# Antibody contacts with a Pseudonocardia Asp23 family protein

The target is an Asp23 family protein from Pseudonocardia, possibly a single domain of it.

Target sequence: MNDIDVTDMNDTDIPVPPESGSCADTTHQAAAAVAAAVRACPLVAGLHPGDRDHTRTDHPDRDPVLGVRLDAGTVVVGVVGYHPTRVEDLARAVRRAVRGLHPDADVTVCVEDMLPTGPEPQ

Starting antibody Fv, with heavy (HC) and light (LC) chains each numbered sequentially: VH: QVQLLQGGAGLLKPSETLSLTCAVYGGSFTLKFVSWIRQPPGKGLEWIGEIFPDGTINYNPSLESRISISVDTSKNQVFLRVRFVTAADTAVYFCSGKIYELGENQDVVIWGQGTMVTVSS VL: DIVMTQSPLSLPVTPGEPASISCRSSQSLVFSNGKNFLVWYLQKPGQAPHLLIYLASNRASGVPGRFSGSGSGTDFTLKISRVEVEDVGVYYCMQNLQYPLTFGQGTKLEIK

Structure prediction before any mutation:
């Protein structure tokens, strides 16, 4: 009587994570966590989706996470830094922040723009 | 609301070490960097240096041999030391902090009130 | 070091009249993104400096519309369309293109 098991596809073989939304929700939340970690880096002035607007994580019902794209095993981050600090130090800090969340990820850091350091606007 | 409070001794003799503090407190924020600026009485502003809590430090080359800037990230306190002071180091010393509050579009700068330092023999 | 030169150094003004302050840099302040890394501050008597203009022409939050910044490269101007009594103080330009960050000498604006 195992033929009936195949036709009974409601809630079948897919484990449901507790309180999780859709796959788009999980991806968006993961991207938002990366964005928050990167934005907290002292050398990071902001996140940036790139000139072609490709570095982002979209969601059908929520605002996109700009500056973070999650590919399989790869995290792509677009950032704005503080000039004249060194771009190498910026990229290293961003990779460290992302790997704090995803230790095994390949991390691509795109430095898209720089803002000046020093005493500036409130 | 995030605020910035300066501290440290204001009266020194030549050859002593100037030690100043800059504490950032209040609210929830991330400290991005702190800049030190000084102003001799009746004169203009001079940038001393800046520190990022990740350990990145940039000094004015004219002072670099005599200064150190450090941070205690657990307390959001930044320190300026200037060794072997002379009368030329007499100035009001300001710190300014760049901070990020969660959900804001831009980092913002706050200034300390200034500390008058007098070096006299 | 980039040298910043302001003129005039003293600027007596009648309230209601315009004022103009020049700032010149010894090198271009244009960064590779096309923006000018030039800042204007006002220091009122007894206070820390506060920001008026950043990136040469953008007014900081809360700064009255009578203040405007212009210029590019090595020549910059701060204008006040109608001076108010509360505008008295010392105006500084600063470059933040390269270390060390450097200020102009200051322009003291006062009511005559």
């Amino acid at each position: 009587m195992n033929d009936i098991d195949v036709t009974d596809m409601n809630d079948t073989d897919i484990p449901v994570p507790p309180e999780s939304g859709s796959c788009a929700d999980t991806t968006h939340q993961a991207a938002a966590a990366v964005a928050a970690a990167v934005r907290a880096c002292p050398l990071v002035a902001g996140l940036h989706p790139g000139d072609r607007d490709h570095t982002r994580t979209d969601h059908p019902d929520r605002d996109p996470v700009l500056g973070v794209r999650l590919d399989a095993g790869t995290v792509v981050v677009g950032v704005v830094g503080y000039h004249p600090t060194r771009v190498e130090d910026l990229a290293r800090a961003v990779r460290r922040a992302v790997r704090g969340l995803h230790p095994d990820a390949d991390v691509t850091v795109c430095v898209e723009d720089m803002l000046p350091t020093g005493p500036e606007p409130q | 609301q995030v605020q910035l409070l300066q501290g440290g001794a204001g009266l020194l003799k030549p050859s002593e070490t100037l030690s100043l503090t800059c504490a950032v407190y209040g609210g929830s924020f991330t400290l991005k960097f702190v800049s030190w600026i000084r102003q001799p009485p009746g004169k203009g502003l001079e940038w001393i240096g800046e520190i990022f809590p990740d350990g990145t430090i940039n000094y004015n080359p004219s002072l670099e041999s005599r200064i150190s800037i450090s941070v205690d990230t657990s307390k959001n306190q930044v320190f300026l030391r200037v060794r072997f002071v002379t009368a030329a180091d007499t100035a009001v010393y300001f710190c300014s902090g760049k901070i990020y509050e969660l959900g804001e579009n831009q980092d913002v700068v706050i200034w300390g009130q200034g500390t008058m330092v007098t070096v006299s023999s | 070091d980039i040298v910043m030169t302001q003129s005039p150094l003293s600027l007596p003004v009648t309230p209601g009249e315009p004022a103009s302050i020049s700032c010149r840099s010894s090198q271009s302040l244009v960064f590779s993104n096309g923006k000018n890394f030039l800042v204007w501050y006002l220091q009122k008597p007894g206070q820390a400096p506060h920001l008026l203009i950043y990136l040469a022409s953008n007014r900081a939050s809360g700064v009255p519309g009578r203040f405007s910044g212009s210029g590019s490269g090595t020549d910059f101007t701060l204008k006040i369309s109608r001076v108010e009594v509360e505008d008295v103080g010392v105006y500084y330009c600063m470059q933040n293109l390269q270390y060390p960050l450097t200020f102009g000498q200051g322009t003291k604006l006062e009511i005559k």

All structures and binding effects here are model predictions, and experiments might show something different.

## The light-chain loops and the target's H83 strand

Q: LC F31 rests against target H83 and M114, and the LC L97 backbone hydrogen-bonds to that histidine. Would LC F31L with LC L97T hurt the binder's grip?

A: Yes, predicted binding weakens greatly, and no reliable pose emerges. Leucine may cover less of the surface than the flat ring does, though either mutation could be responsible.

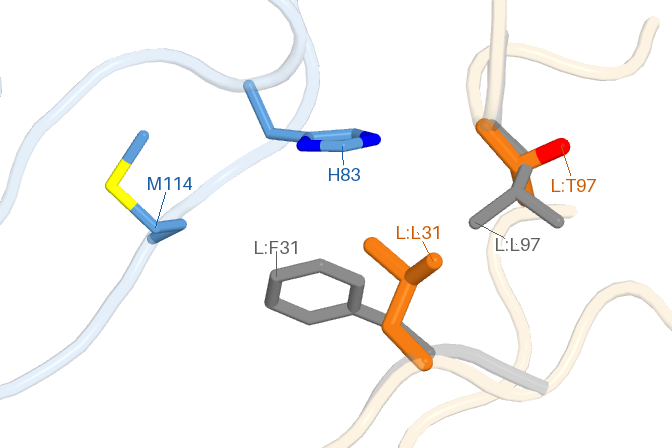
LC F31L and LC L97T near target H83 and M114, with old side chains gray, new ones orange and target residues blue. Throughout, dashed lines are the polar contacts of just the one model drawn; only those that persist from model to model count as bonds in the text.

Q: LC F37 lies against target H83, L115 and P116, while LC L101 grazes target T117 and G118. Does LC F37L with LC L101A bind less well than the incumbent, still the starting design?

A: Yes, less well in the prediction, with no trustworthy pose. Both side chains shrink, plausibly leaving gaps.

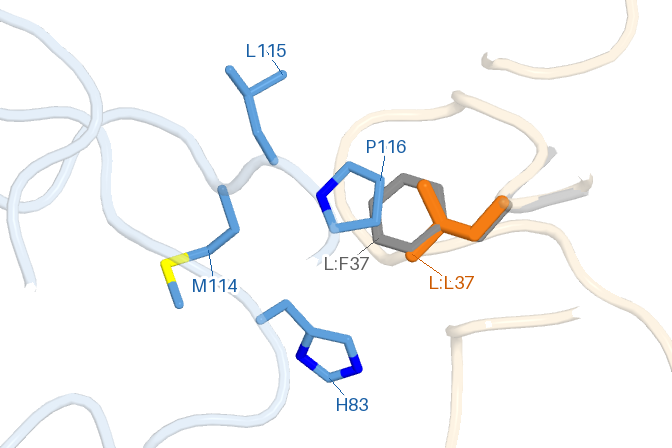
LC F37L beside target H83, M114, L115 and P116.

## The heavy-chain loops, target P42 and the tail

Q: HC P53 sits on target P42, and HC V109 on the target's tail at P119, E120 and P121. Does HC P53Q with HC V109D make the binder stickier?

A: No, it is predicted to be far less sticky, and its placement is uncertain. Aspartate near target E120 could bring repulsion into a largely nonpolar contact.

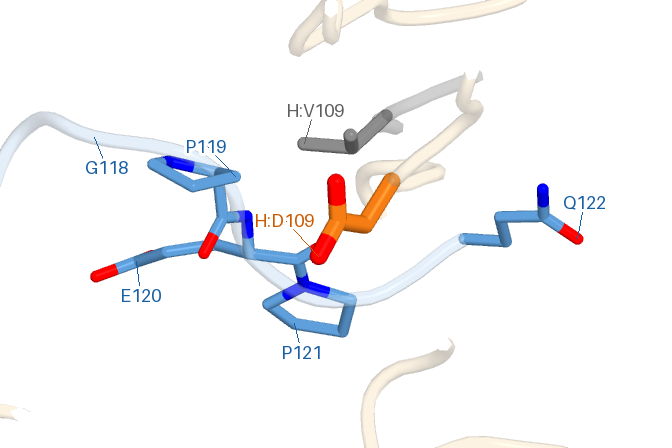
HC V109D beside target residues G118 through Q122.

Q: HC T56 brushes target L43 and D89, and LC L97 makes its backbone bond to target H83. Would HC T56W with LC L97A hurt the grip?

A: Yes, modelled binding falls sharply, without a dependable pose. Tryptophan may be too bulky, or the leucine may help support its loop.

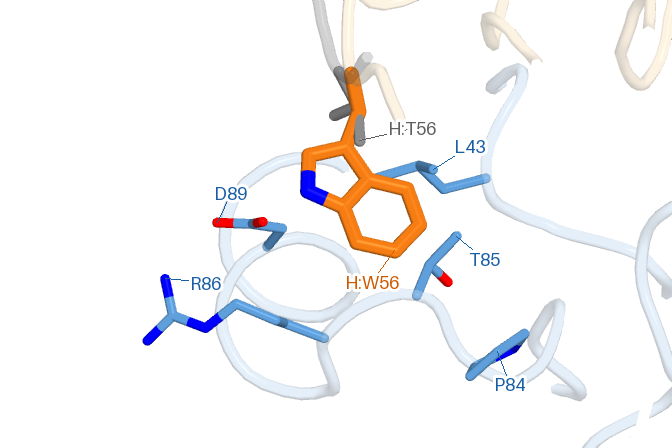
HC T56W near target L43, T85 and D89.

Q: HC K32 hydrogen-bonds to the target backbone at R39, C41 and V44, despite the arginine's like charge. LC F31 covers target H83 and M114. Does HC K32R with LC F31M bind less well?

A: Yes, far less well by prediction, and the pose is unresolved. Lysine's compact tip may fit among backbone carbonyls better than arginine's broad one, but the LC ring is also gone.

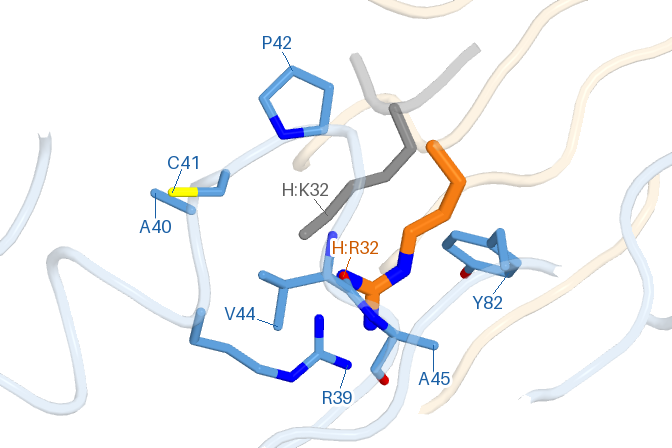
HC K32R near target R39, C41 and V44.

## The rim around target R39, P84 and D113

Q: HC T30 leans on target A40, and HC Q106 skims target R39. Does HC T30Y with HC Q106D make the binder stickier?

A: No, predicted stickiness is about equal, so the incumbent stays. Both new residues keep the old contacts, while HC E50 loses its hydrogen bond to target T117. The aspartate forms no salt bridge, so its charge seems to add little.

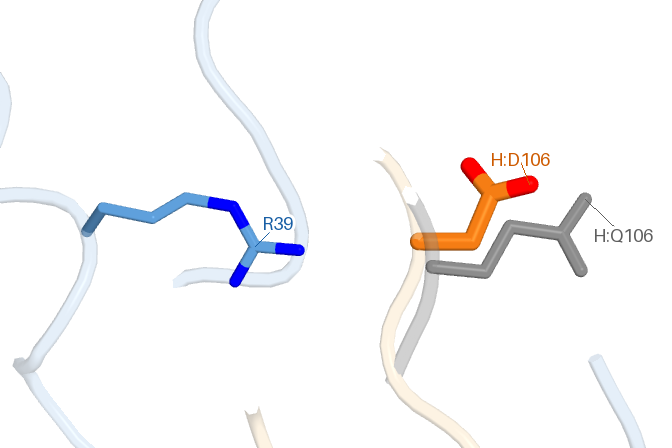
HC Q106D beside target R39.

Q: LC Y99 lies against target P84, which LC Q98 only grazes. Would LC Q98L with LC Y99S hurt the grip?

A: Yes, computed binding is much weaker, with an uncertain pose. Aromatic rings pack well on proline, and serine probably cannot replace that surface.

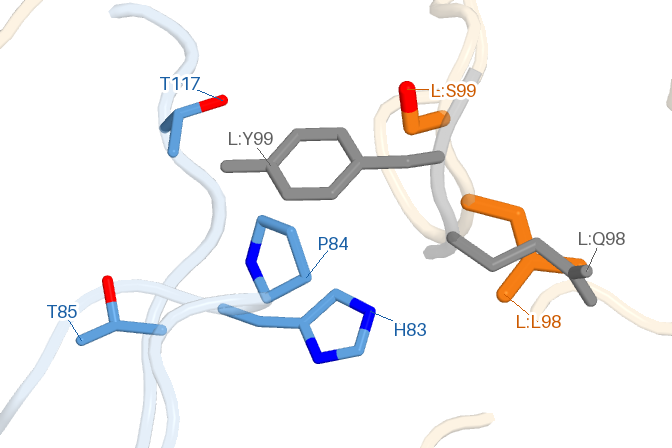
LC Q98L and LC Y99S near target H83 and P84.

Q: HC P53 contacts target P42, and LC N33 hydrogen-bonds to target D113 and the M114 backbone. Does HC P53T with LC N33K bind less well?

A: No, it is predicted to bind far better and becomes the incumbent. The threonine only brushes target P42, the lysine bonds to the target E112 backbone, and HC I37 gains contact with target P119. A long, positive side chain plausibly suits this acidic patch, though neither mutation is tested alone.

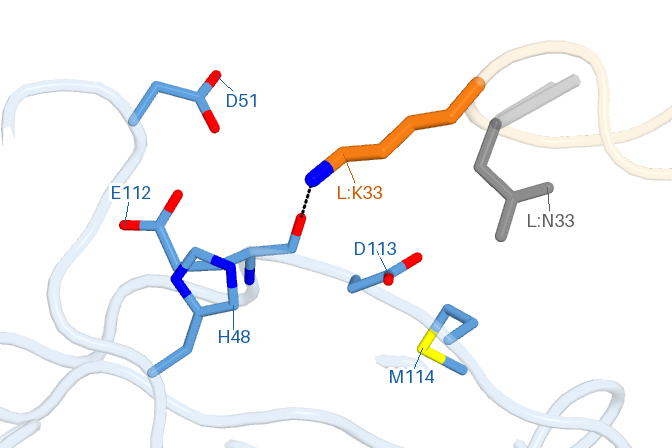
LC N33K near target D51, E112, D113 and M114.

Q: HC Q106 lightly touches target R39 and Q122, and LC F31 still covers target H83 and M114. Does HC Q106N with LC F31H make the binder stickier?

A: No, much less sticky in the model, which finds no convincing pose. Histidine keeps a ring but is smaller and more polar, perhaps a poor match for methionine.

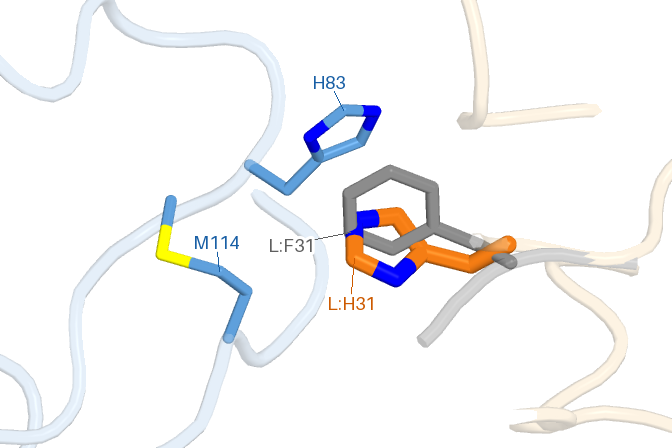
LC F31H beside target H83 and M114.

## Around target P116 and L43

Q: LC V30 makes no consistent target contact, and LC N96 rests on target P116. Would LC V30L with LC N96Q hurt the grip?

A: No, predicted binding improves, and both mutations join the incumbent. The leucine stays off the target, the glutamine keeps the proline contact, and the HC N105 backbone gains a hydrogen bond to target R39. The local contacts do not explain the gain.

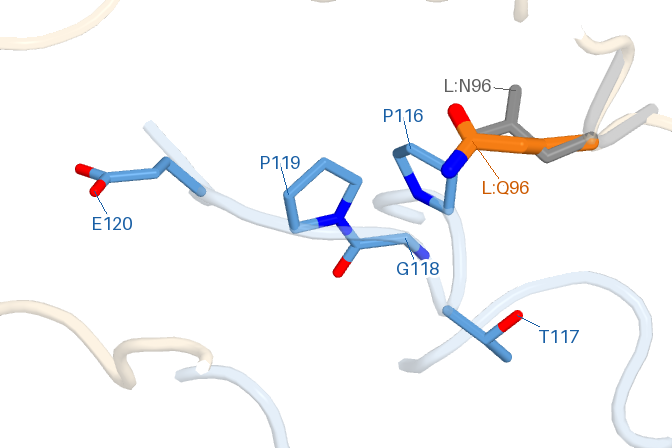
LC N96Q beside target residues P116 through E120.

Q: HC T56 now has no lasting target contact, and LC Q98 grazes target P84. Does HC T56I with LC Q98E bind less well?

A: No, it is expected to bind better and becomes the incumbent. Isoleucine packs against target L43 and D89, the glutamate still only grazes target P84, and HC D54 gains contact with target P42. A modest hydrophobic side chain may fit where tryptophan is too large, although both come with partner mutations.

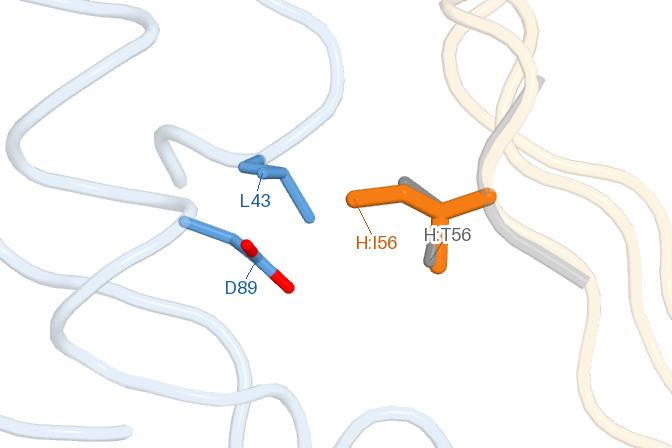
HC T56I beside target L43 and D89.

## The center of the interface and target Y82

Q: LC M94 just reaches target P119, and LC E98 just reaches target P84. Does LC M94F with LC E98R make the binder stickier?

A: No, it is predicted to be far less sticky. The pose shifts, neither new residue holds a target contact, and HC K32, HC F52 and HC D54 lose contacts with target C41, Y82 and P42, respectively. Added bulk or the reversed charge may unseat the binder.

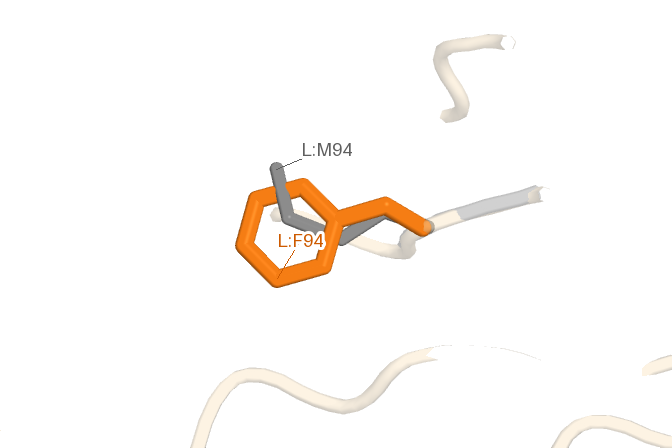
Close-up of LC M94F.

Q: LC F31 covers target H83 and M114, and LC L101 skims target T117 and G118. Would LC F31H with LC L101I hurt the grip?

A: Yes, modelled binding drops steeply. Neither replacement stays in touch with the target, and HC K32, HC F52 and HC I56 lose contacts with target C41, Y82 and L43, respectively. Every design replacing LC F31 fares much worse, whatever its partner mutation, which suggests this ring is an anchor.

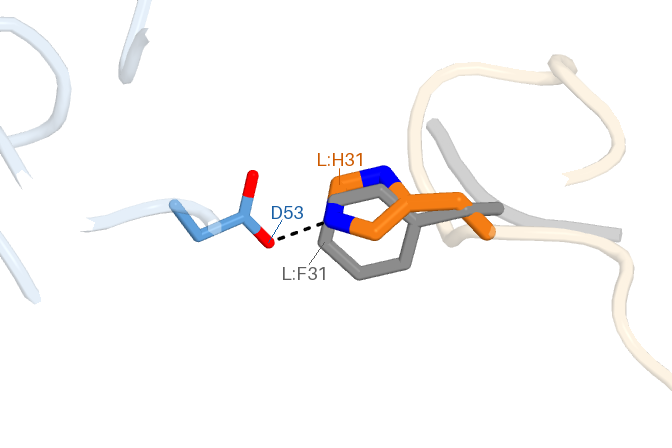
LC F31H shown with target D53.

Q: HC F52 spans target P42, L43, Y82 and T85, while LC M94 brushes target P119. Does HC F52L with LC M94F bind less well?

A: Yes, less well according to the model. Of those four target residues, leucine keeps only L43, and LC K35 loses its bond to the target M114 backbone. The new phenylalanine packs on target P119, apparently too little compensation.

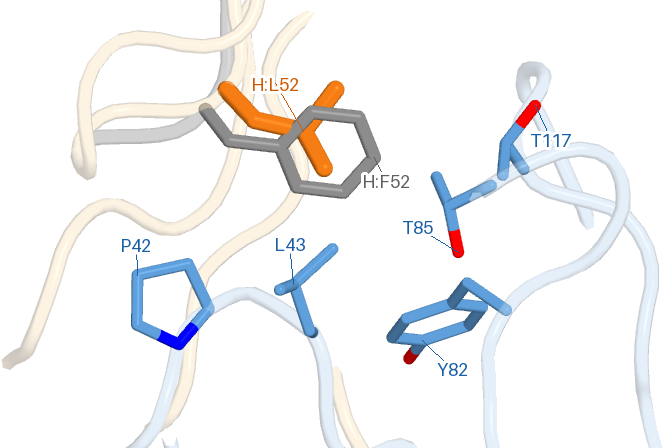
HC F52L near target P42, L43, Y82 and T85.

Q: HC D107 forms a salt bridge with target R39 and a hydrogen bond to target Y82, and HC V108 grazes target Q122. Does HC D107N with HC V108T make the binder stickier?

A: No, predicted stickiness falls. Asparagine keeps the tyrosine bond and reaches target Q122 and the A45 backbone, but the salt bridge disappears and the threonine makes no stable contact. Despite some new packing elsewhere, the lost charge pair probably matters more.

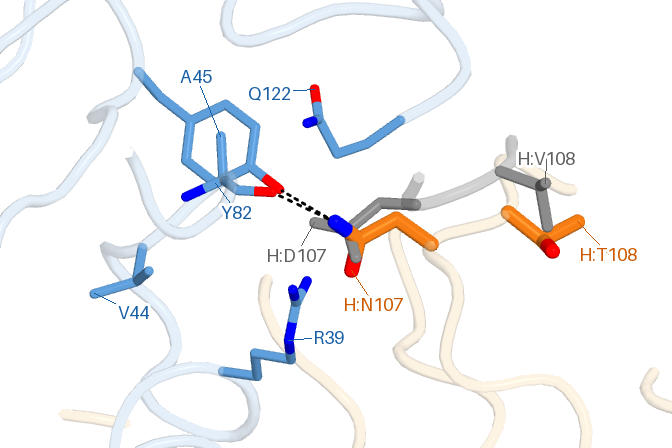
HC D107N and HC V108T near target R39, A45, Y82 and Q122.

## The whole interface

The best design carries HC P53T and T56I with LC V30L, N33K, N96Q and Q98E. It is predicted to bind far better than the start, with a confidently modelled interface.

Final sequence: VH: QVQLLQGGAGLLKPSETLSLTCAVYGGSFTLKFVSWIRQPPGKGLEWIGEIFTDGIINYNPSLESRISISVDTSKNQVFLRVRFVTAADTAVYFCSGKIYELGENQDVVIWGQGTMVTVSS VL: DIVMTQSPLSLPVTPGEPASISCRSSQSLLFSKGKNFLVWYLQKPGQAPHLLIYLASNRASGVPGRFSGSGSGTDFTLKISRVEVEDVGVYYCMQQLEYPLTFGQGTKLEIK

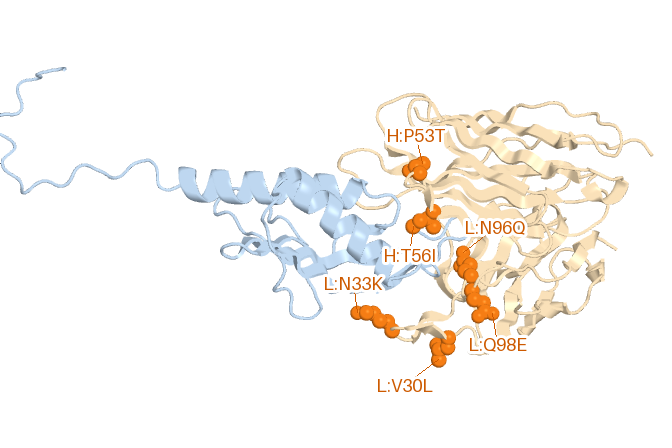
The final complex, with the target pale blue, the binder pale orange and mutated side chains as orange spheres.

The predictions favor aromatic rings on the target's broad patches: LC F31 and LC F37 around target H83 and M114 to P116, LC Y99 on target P84, and HC F52 between target P42 and Y82. Medium hydrophobic side chains suit HC I56, against target L43, and HC V109, along the tail.

They also favor precisely placed charges. HC D107 pairs with target R39, HC K32 bonds to the neighboring target backbone, and in the final model LC K33 and LC K35 form salt bridges with target D51 and D113, respectively.

Since every mutation comes paired, the cautions are inferences: avoid shrinking those rings, neutralizing HC D107, placing an acid at HC 109, or crowding HC 32 and HC 56 with bulky side chains.